# Edits to a minibinder against a bacterial FMN reductase-like protein

The target was a bacterial NADPH-dependent FMN reductase-like domain-containing protein.

Target sequence: MKLKALFLNCTLKKSPETSNTEAFIKHAEKFFKELDVATESVRVVDYDVKFGVTSNEENGDEWPLILEKVKQCDILIYATPIWRGDRGSVAKMVAERFDGVMSEDTTENGQLLTYNKVGGVMVDGNEDGAKKAISSICFDLSEHGFTVPVNAMTYYVGKAGPGPSYIKAGGDKHEFTNNMMLLMVHNLVHVAKVLKENPYPTNVKALKERAGKMSK

Starting binder, the first template: SDEEDRKGLQLLIDEAKRKLAKHEAASAAGQDSEDYLYYNEEFVENALSLIDHFIDQIEEEGNPAFDGILAKLKALRAKVQVFADALAVKLAQ

Folding the sequences together gives this model.
Amino acid sequence: MKLKALFLNCTLKKSPETSNTEAFIKHAEKFFKELDVATESVRVVDYDVKFGVTSNEENGDEWPLILEKVKQCDILIYATPIWRGDRGSVAKMVAERFDGVMSEDTTENGQLLTYNKVGGVMVDGNEDGAKKAISSICFDLSEHGFTVPVNAMTYYVGKAGPGPSYIKAGGDKHEFTNNMMLLMVHNLVHVAKVLKENPYPTNVKALKERAGKMSK
Amino acid sequence: SDEEDRKGLQLLIDEAKRKLAKHEAASAAGQDSEDYLYYNEEFVENALSLIDHFIDQIEEEGNPAFDGILAKLKALRAKVQVFADALAVKLAQ
Repeated sequence: MKLKALFLNCTLKKSPETSNTEAFIKHAEKFFKELDVATESVRVVDYDVKFGVTSNEENGDEWPLILEKVKQCDILIYATPIWRGDRGSVAKMVAERFDGVMSEDTTENGQLLTYNKVGGVMVDGNEDGAKKAISSICFDLSEHGFTVPVNAMTYYVGKAGPGPSYIKAGGDKHEFTNNMMLLMVHNLVHVAKVLKENPYPTNVKALKERAGKMSK
Repeated sequence: SDEEDRKGLQLLIDEAKRKLAKHEAASAAGQDSEDYLYYNEEFVENALSLIDHFIDQIEEEGNPAFDGILAKLKALRAKVQVFADALAVKLAQ
């Protein structure tokens, strides 16, 4: 069965404004397509996503549309520009909205809906902060039930100091970024195939019950 | 469950219909800037890829519970293709 990768583009720019993060995503999509993986990208700010920590905040909240795309994917990638030496604010909001899945039982064993999905990270900017953004997002992915494989990330930063961003800098020719990107794509796909064939057997409910008994 | 999966796919179909209408309206209004043509191309590429992915999944499984969704996906694909063809004419100049 064909795998599907979903990119959450956390740019502050609404479509059709040019997004360096979108160009970065398109480069990775080519490599996913070479491996026969379907791709979709979503600009989060094109949706009316309300602040909140549940799966549906109501009152016109469009996070449920994005969450449905997440349910349909095997690979989820946060893609964010760098702002203030860290992930962009939209990426943080996405992480807050994913808390909704932690309160929902989706299997008999109590596993989150994300439990057999794979997570990755893409970060672009013209200065430092990529590793800090990556660290924060990797923790969020793992805590929200995604498996984060080895080499699950790529980033582009320019030379030190202000400079051209991904598109104008020719980031698609940047050797380090492309090496990390190719490793990321191949490892995300490998682990997604493994989990599809051999899902986690973990009985979250039974282990939670055991832990509760141990506290007495 | 089949019901939950159909509801999810219906949400995605409804979203894609709304997006198509928005792109069609912008194109009909003469929004032909380089940025807008790129935006239209991205929409078409993503929409066709997604629709074909789900059509292939449903046809491979052959579950009759999804016959209605399959028909809707095929109808939507045809509408996206009409827009794609019109876009190709604009790009060819």

All structures and binding outcomes here were computed by a model, and none was measured.

## Helix 1 against target Tyr47, Leu65 and Lys69

Trial 1. Leu11Tyr greatly weakened predicted affinity, and the template was kept. Binder Leu11 had rested against Leu65 on a target helix, whereas the tyrosine variant could not be placed reliably. A larger ring with a polar tip probably fitted poorly into this leucine pairing.

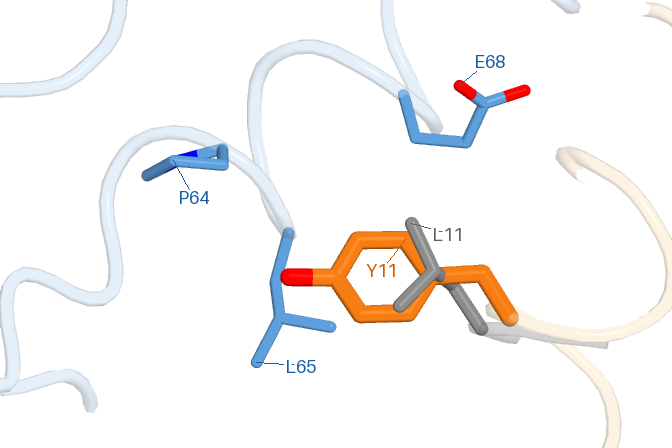
Leu11Tyr beside target Pro64, Leu65 and Glu68, with the old side chain gray, the new one orange and target residues blue. Throughout, dashed lines are the polar contacts of just the one model drawn; the discussion ignores those that don't recur across predictions.

Trial 2. Glu15Tyr was predicted to render the binder far less potent at binding than the template, and was dropped. Binder Glu15 had leaned on and hydrogen-bonded to target Tyr47 while forming a salt bridge with target Lys69. The variant had no dependable bound arrangement, leaving the roles of charge and shape unresolved.

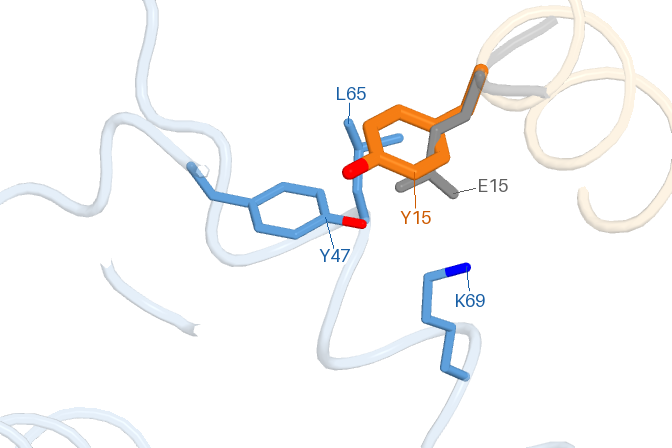
Glu15Tyr laid onto the template's pose, with target Tyr47, Leu65 and Lys69.

Trial 3. Relative to the template, Leu12Glu made a much poorer predicted binder and was discarded. Binder Leu12 had lain against target Glu68 and Lys69, and the complex became uncertain without it. Leucine can cover the hydrocarbon stems of charged residues, whereas glutamate may have been repelled by Glu68.

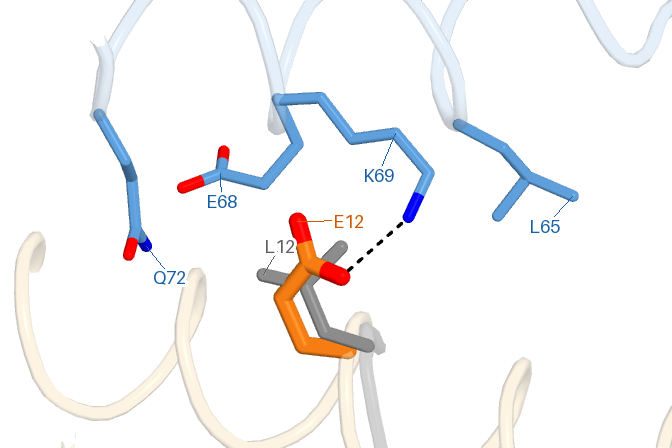
Leu12Glu with target Leu65, Glu68, Lys69 and Gln72.

## Acidic side chains facing target Glu22 and Tyr47

Trial 4. Computed binding under Glu42Thr was greatly improved, and this variant became the template. On binder helix 2, Glu42 had formed a salt bridge with target Lys26 but sat close to the like charge of target Glu22. Threonine hydrogen-bonded to both and stayed packed against Lys26, while binder Asn46 gained contact with target Glu40. Relief of the repulsion probably outweighed the lost salt bridge.

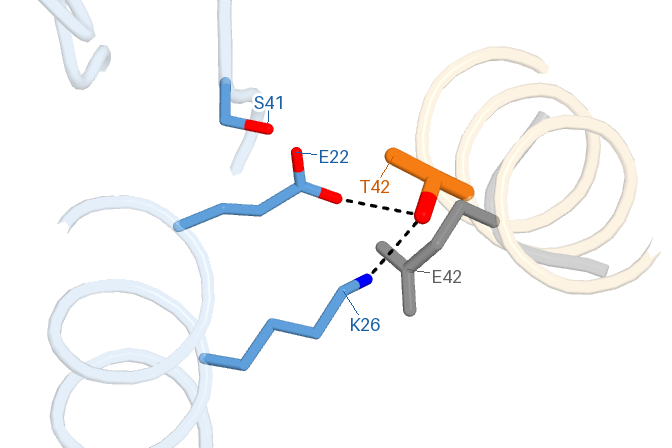
Glu42Thr with target Glu22, Lys26 and Ser41.

Trial 5. The modeled complex suggested that Glu15Asp tightened binding versus the template, and the edit was carried forward. The shorter acid kept the hydrogen bond to target Tyr47 and the template's contact with Leu65, but gave up packing on Tyr47 and the Lys69 salt bridge. Binder Leu12, Asn46 and Leu50 gained contacts with target Lys69, Ser41 and Glu40, respectively, so both helices may have seated better.

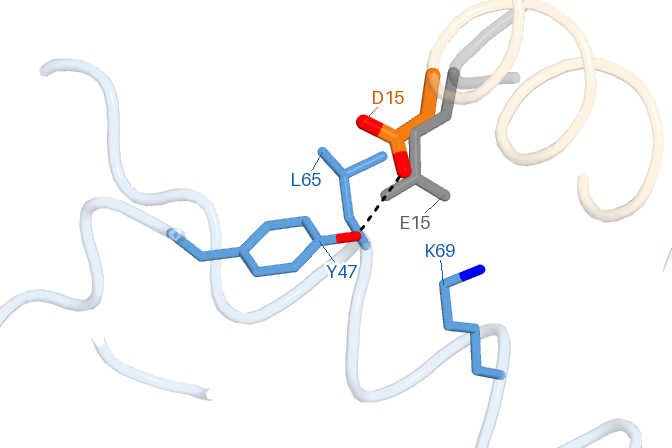
Glu15Asp with target Tyr47, Leu65 and Lys69.

## Helix 2 across the target's helix, strands and loop

Trial 6. Tyr38Phe and Glu45Val were entered together, with a predicted verdict of strongly destabilizing for binding. Neither was kept. Binder Tyr38 had lain against target Glu22 and Lys26, and binder Glu45 had paired with the charge of Lys26. The variant found no trustworthy placement. Losing the hydroxyl, the acid or both could have hurt beside this charged patch.

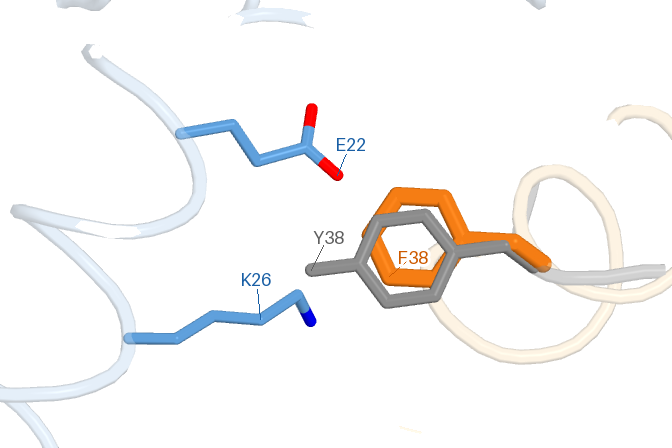
Tyr38Phe laid onto the template's pose, with target Glu22 and Lys26.

Trial 7. Leu50Tyr sharply weakened predicted affinity, so the template stood. Both side chains touched Glu40 on a target strand, and the contacts alone did not explain the loss. The ring may have been too bulky there.

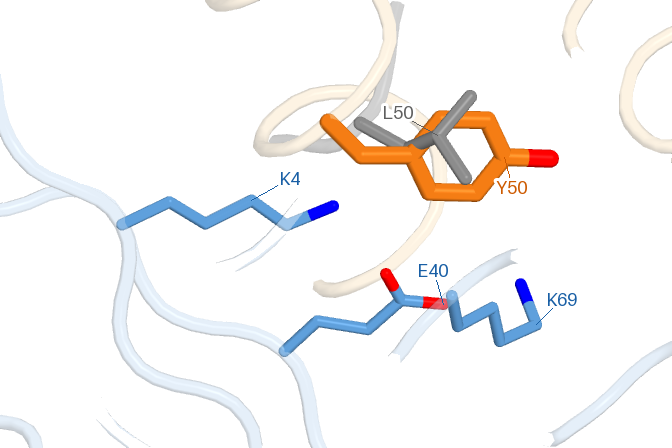
Leu50Tyr with target Lys4, Glu40 and Lys69.

Trial 8. Asp35Ala with Tyr39Leu was expected to render binding far less potent than the template's, and both were dropped. Along a target loop, binder Asp35 had touched Pro16 and hydrogen-bonded to Thr18, while binder Tyr39 had covered Ser15 and Pro16. The model could not confidently position the variant. Alanine cannot make that hydrogen bond, and leucine lacks a flat ring to lay against proline, so either edit could have been responsible.

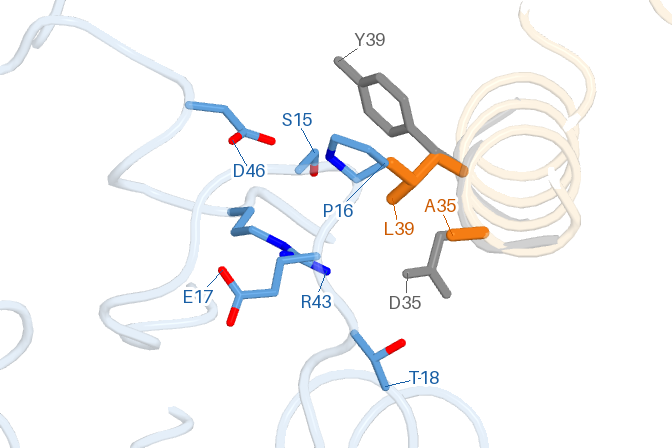
Tyr39Leu and Asp35Ala laid onto the template's pose, with target residues including Ser15, Pro16 and Thr18.

## Both helices around target Glu40, Tyr47 and Gln72

Trial 9. Relative to the template, Leu12Trp with Asn46His made a poorer predicted binder and was not adopted. Binder Asn46 had touched target Glu40 and Ser41, hydrogen-bonding to the serine's backbone and side chain. Histidine instead contacted and hydrogen-bonded to target Glu29. Tryptophan traded the leucine's packing against target Glu68 and Lys69 for a hydrogen bond to Glu40.

Elsewhere, binder Leu11 and Asp15 left target Leu65, and binder Thr42 lost its bond to target Glu22. New contacts with target Tyr47, Lys69 and Gln72 apparently did not compensate. The binder seemed to have shifted, though neither edit could be singled out.

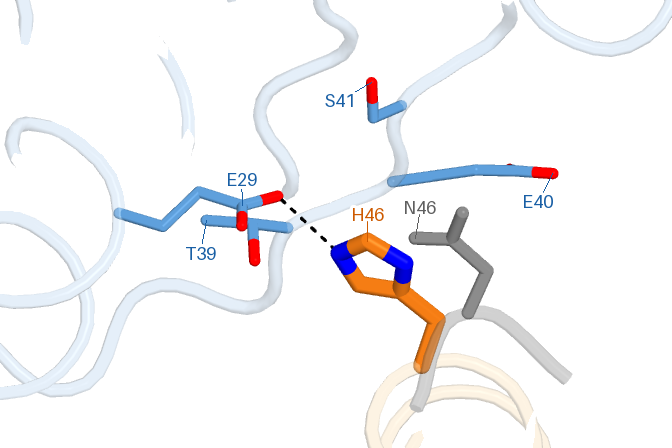
Asn46His with target Glu29, Thr39, Glu40 and Ser41.

Trial 10. Under Glu45Asp and Leu50Ser, modeled binding was improved, and both edits joined the template. Binder Asp45 only grazed target Lys26, giving up the salt bridge. Where binder Leu50 had simply rested on target Glu40, serine hydrogen-bonded to both Glu40 and Lys4. A small hydroxyl plausibly suited these charged strand residues, although its contribution was not isolated.

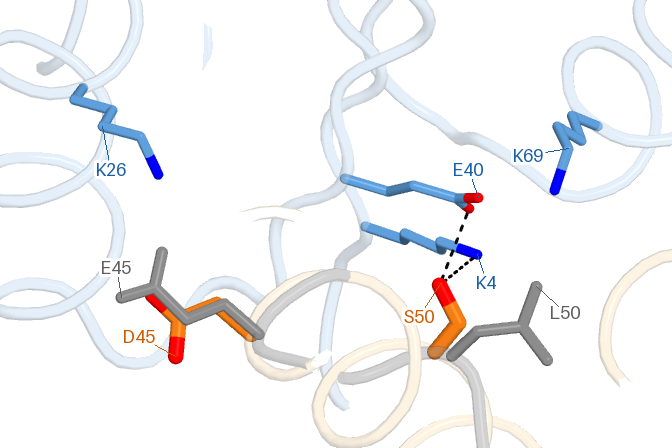
Leu50Ser and Glu45Asp with target Lys4, Lys26, Glu40 and Lys69.

Trial 11. The modeled complex suggested that Asp15Phe with Phe54Asn left binding about the same, and the template was retained. Binder Phe15 lay against target Tyr47 and Leu65 but lacked the aspartate's hydrogen bond. Binder Asn54 replaced packing against target Gln72 with a hydrogen bond. Binder Lys19 lost its hold on Tyr47, and binder Ser50 its bond to target Lys4.

Gains and losses may have canceled. A ring at position 15 was tolerated in this background, so aromatic bulk alone seemed insufficient to explain the Glu15Tyr result.

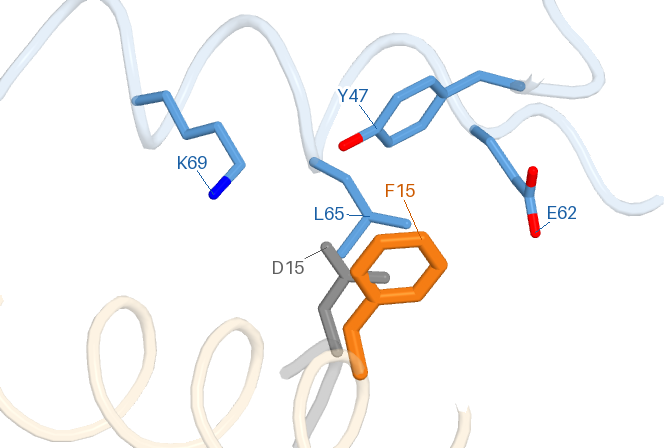
Asp15Phe with target Tyr47, Glu62, Leu65 and Lys69.

## The margins of the interface

Trial 12. For Gly8Tyr, the computed verdict was strongly destabilizing for binding, and the template stayed. Gly8 on binder helix 1 had scarcely reached target Glu68. Tyrosine pressed against it and hydrogen-bonded to target Lys71, but binder Leu11 and Asp35 lost their packing against target Leu65 and Pro16, respectively. The added bulk may have levered the binder away from those sites.

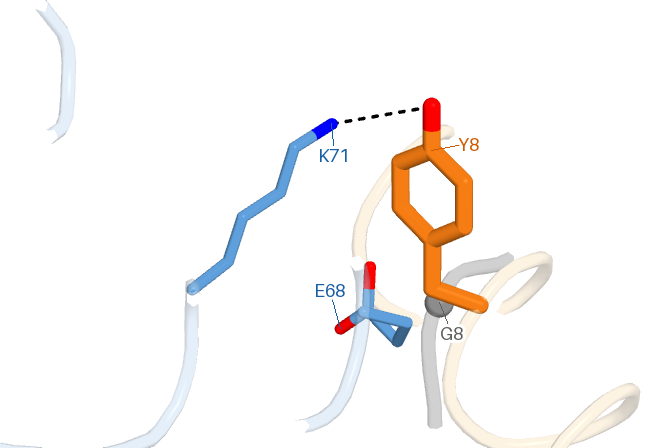
Gly8Tyr with target Glu68 and Lys71.

Trial 13. Ser49Tyr greatly weakened predicted affinity and was set aside. Binder Ser49 had hydrogen-bonded to the backbone of target Thr39, whereas tyrosine lay against target Lys33, Val37 and Ala38. Binder Asp15 gained packing with target Tyr47 and a salt bridge to Lys69. However, binder Asp35 left target Pro16, and binder Asn46 lost target Glu40 and the Ser41 backbone. The ring probably disrupted a close polar fit along the strand.

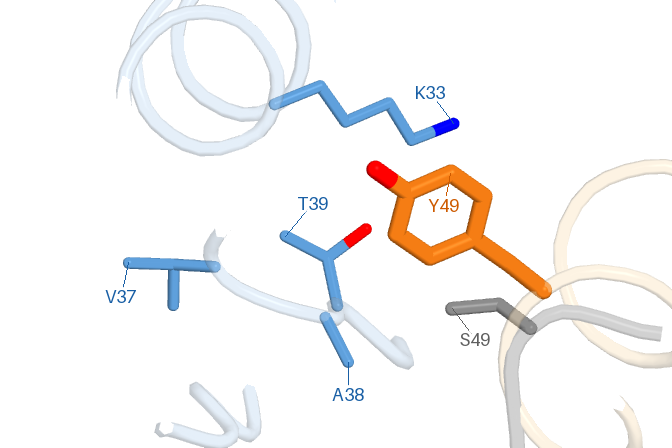
Ser49Tyr with target Lys33, Val37, Ala38 and Thr39.

Trial 14. Arg18Phe was predicted to leave the binder about as potent at binding as the template, and was not taken up. Binder Arg18 had formed a salt bridge with target Glu62, while phenylalanine made no lasting target contact. Binder Asp15 and Lys19 also lost their hydrogen bonds to target Tyr47. The contacts did not explain why these losses cost so little.

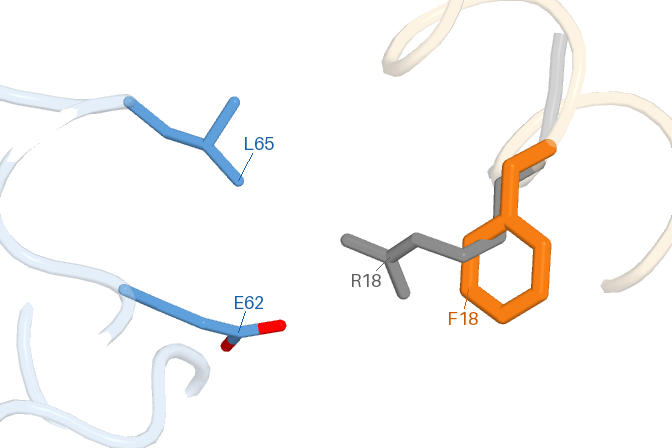
Arg18Phe with target Glu62 and Leu65.

Trial 15. Relative to the template, Gln57Asn made a roughly equivalent predicted binder and was not carried forward. Binder Gln57 had no persistent target partner, while asparagine touched target Met1. Chain ends are often mobile, which may have limited the value of that contact.

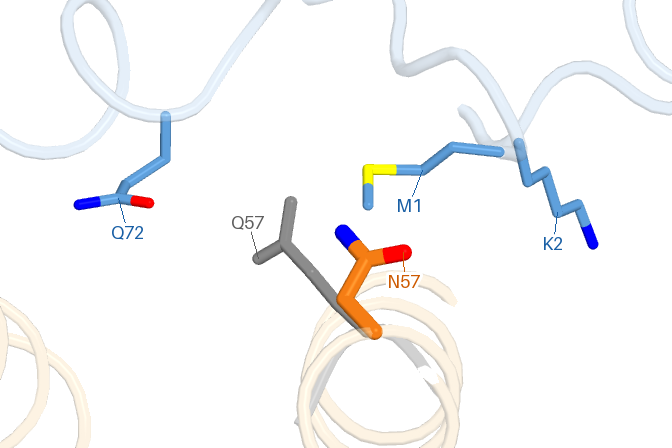
Gln57Asn with target Met1, Lys2 and Gln72.

## The whole interface

The best design was the template from trial 10, carrying Glu15Asp, Glu42Thr, Glu45Asp and Leu50Ser. It was predicted to bind far better than the start, with a confidently modeled interface.

Final binder: SDEEDRKGLQLLIDDAKRKLAKHEAASAAGQDSEDYLYYNETFVDNALSSIDHFIDQIEEEGNPAFDGILAKLKALRAKVQVFADALAVKLAQ

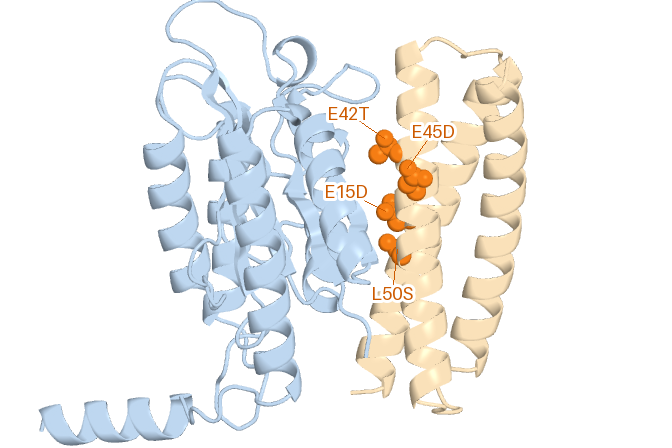
The final complex, with the target pale blue, the binder pale orange and side chains that differ from the start as orange spheres.

On binder helix 1, the predictions favored leucines at 11 and 12 against target Leu65, Glu68 and Lys69, and aspartate over glutamate at 15, hydrogen-bonded to target Tyr47.

On helix 2, they most clearly favored a neutral threonine at 42, bridging target Glu22 and Lys26. The preferred design also met the target's strands with compact hydrogen-bonding side chains (Asn46, Ser49 and Ser50), its Pro16 loop with Asp35 and Tyr39, and its Glu22 helix with Tyr38. Among these, only Ser49 was directly compared with an alternative in a single edit.

The predictions argued against tyrosine at binder positions 8, 11, 15, 49 and 50, and against glutamate at 12 or 42, close to target acids. Salt bridges from 15, 18, 42 and 45 appeared expendable in the combinations that held or improved predicted binding. Overall, they favored side chains that let both helices stay seated over larger ones that added local contacts at the expense of the rest.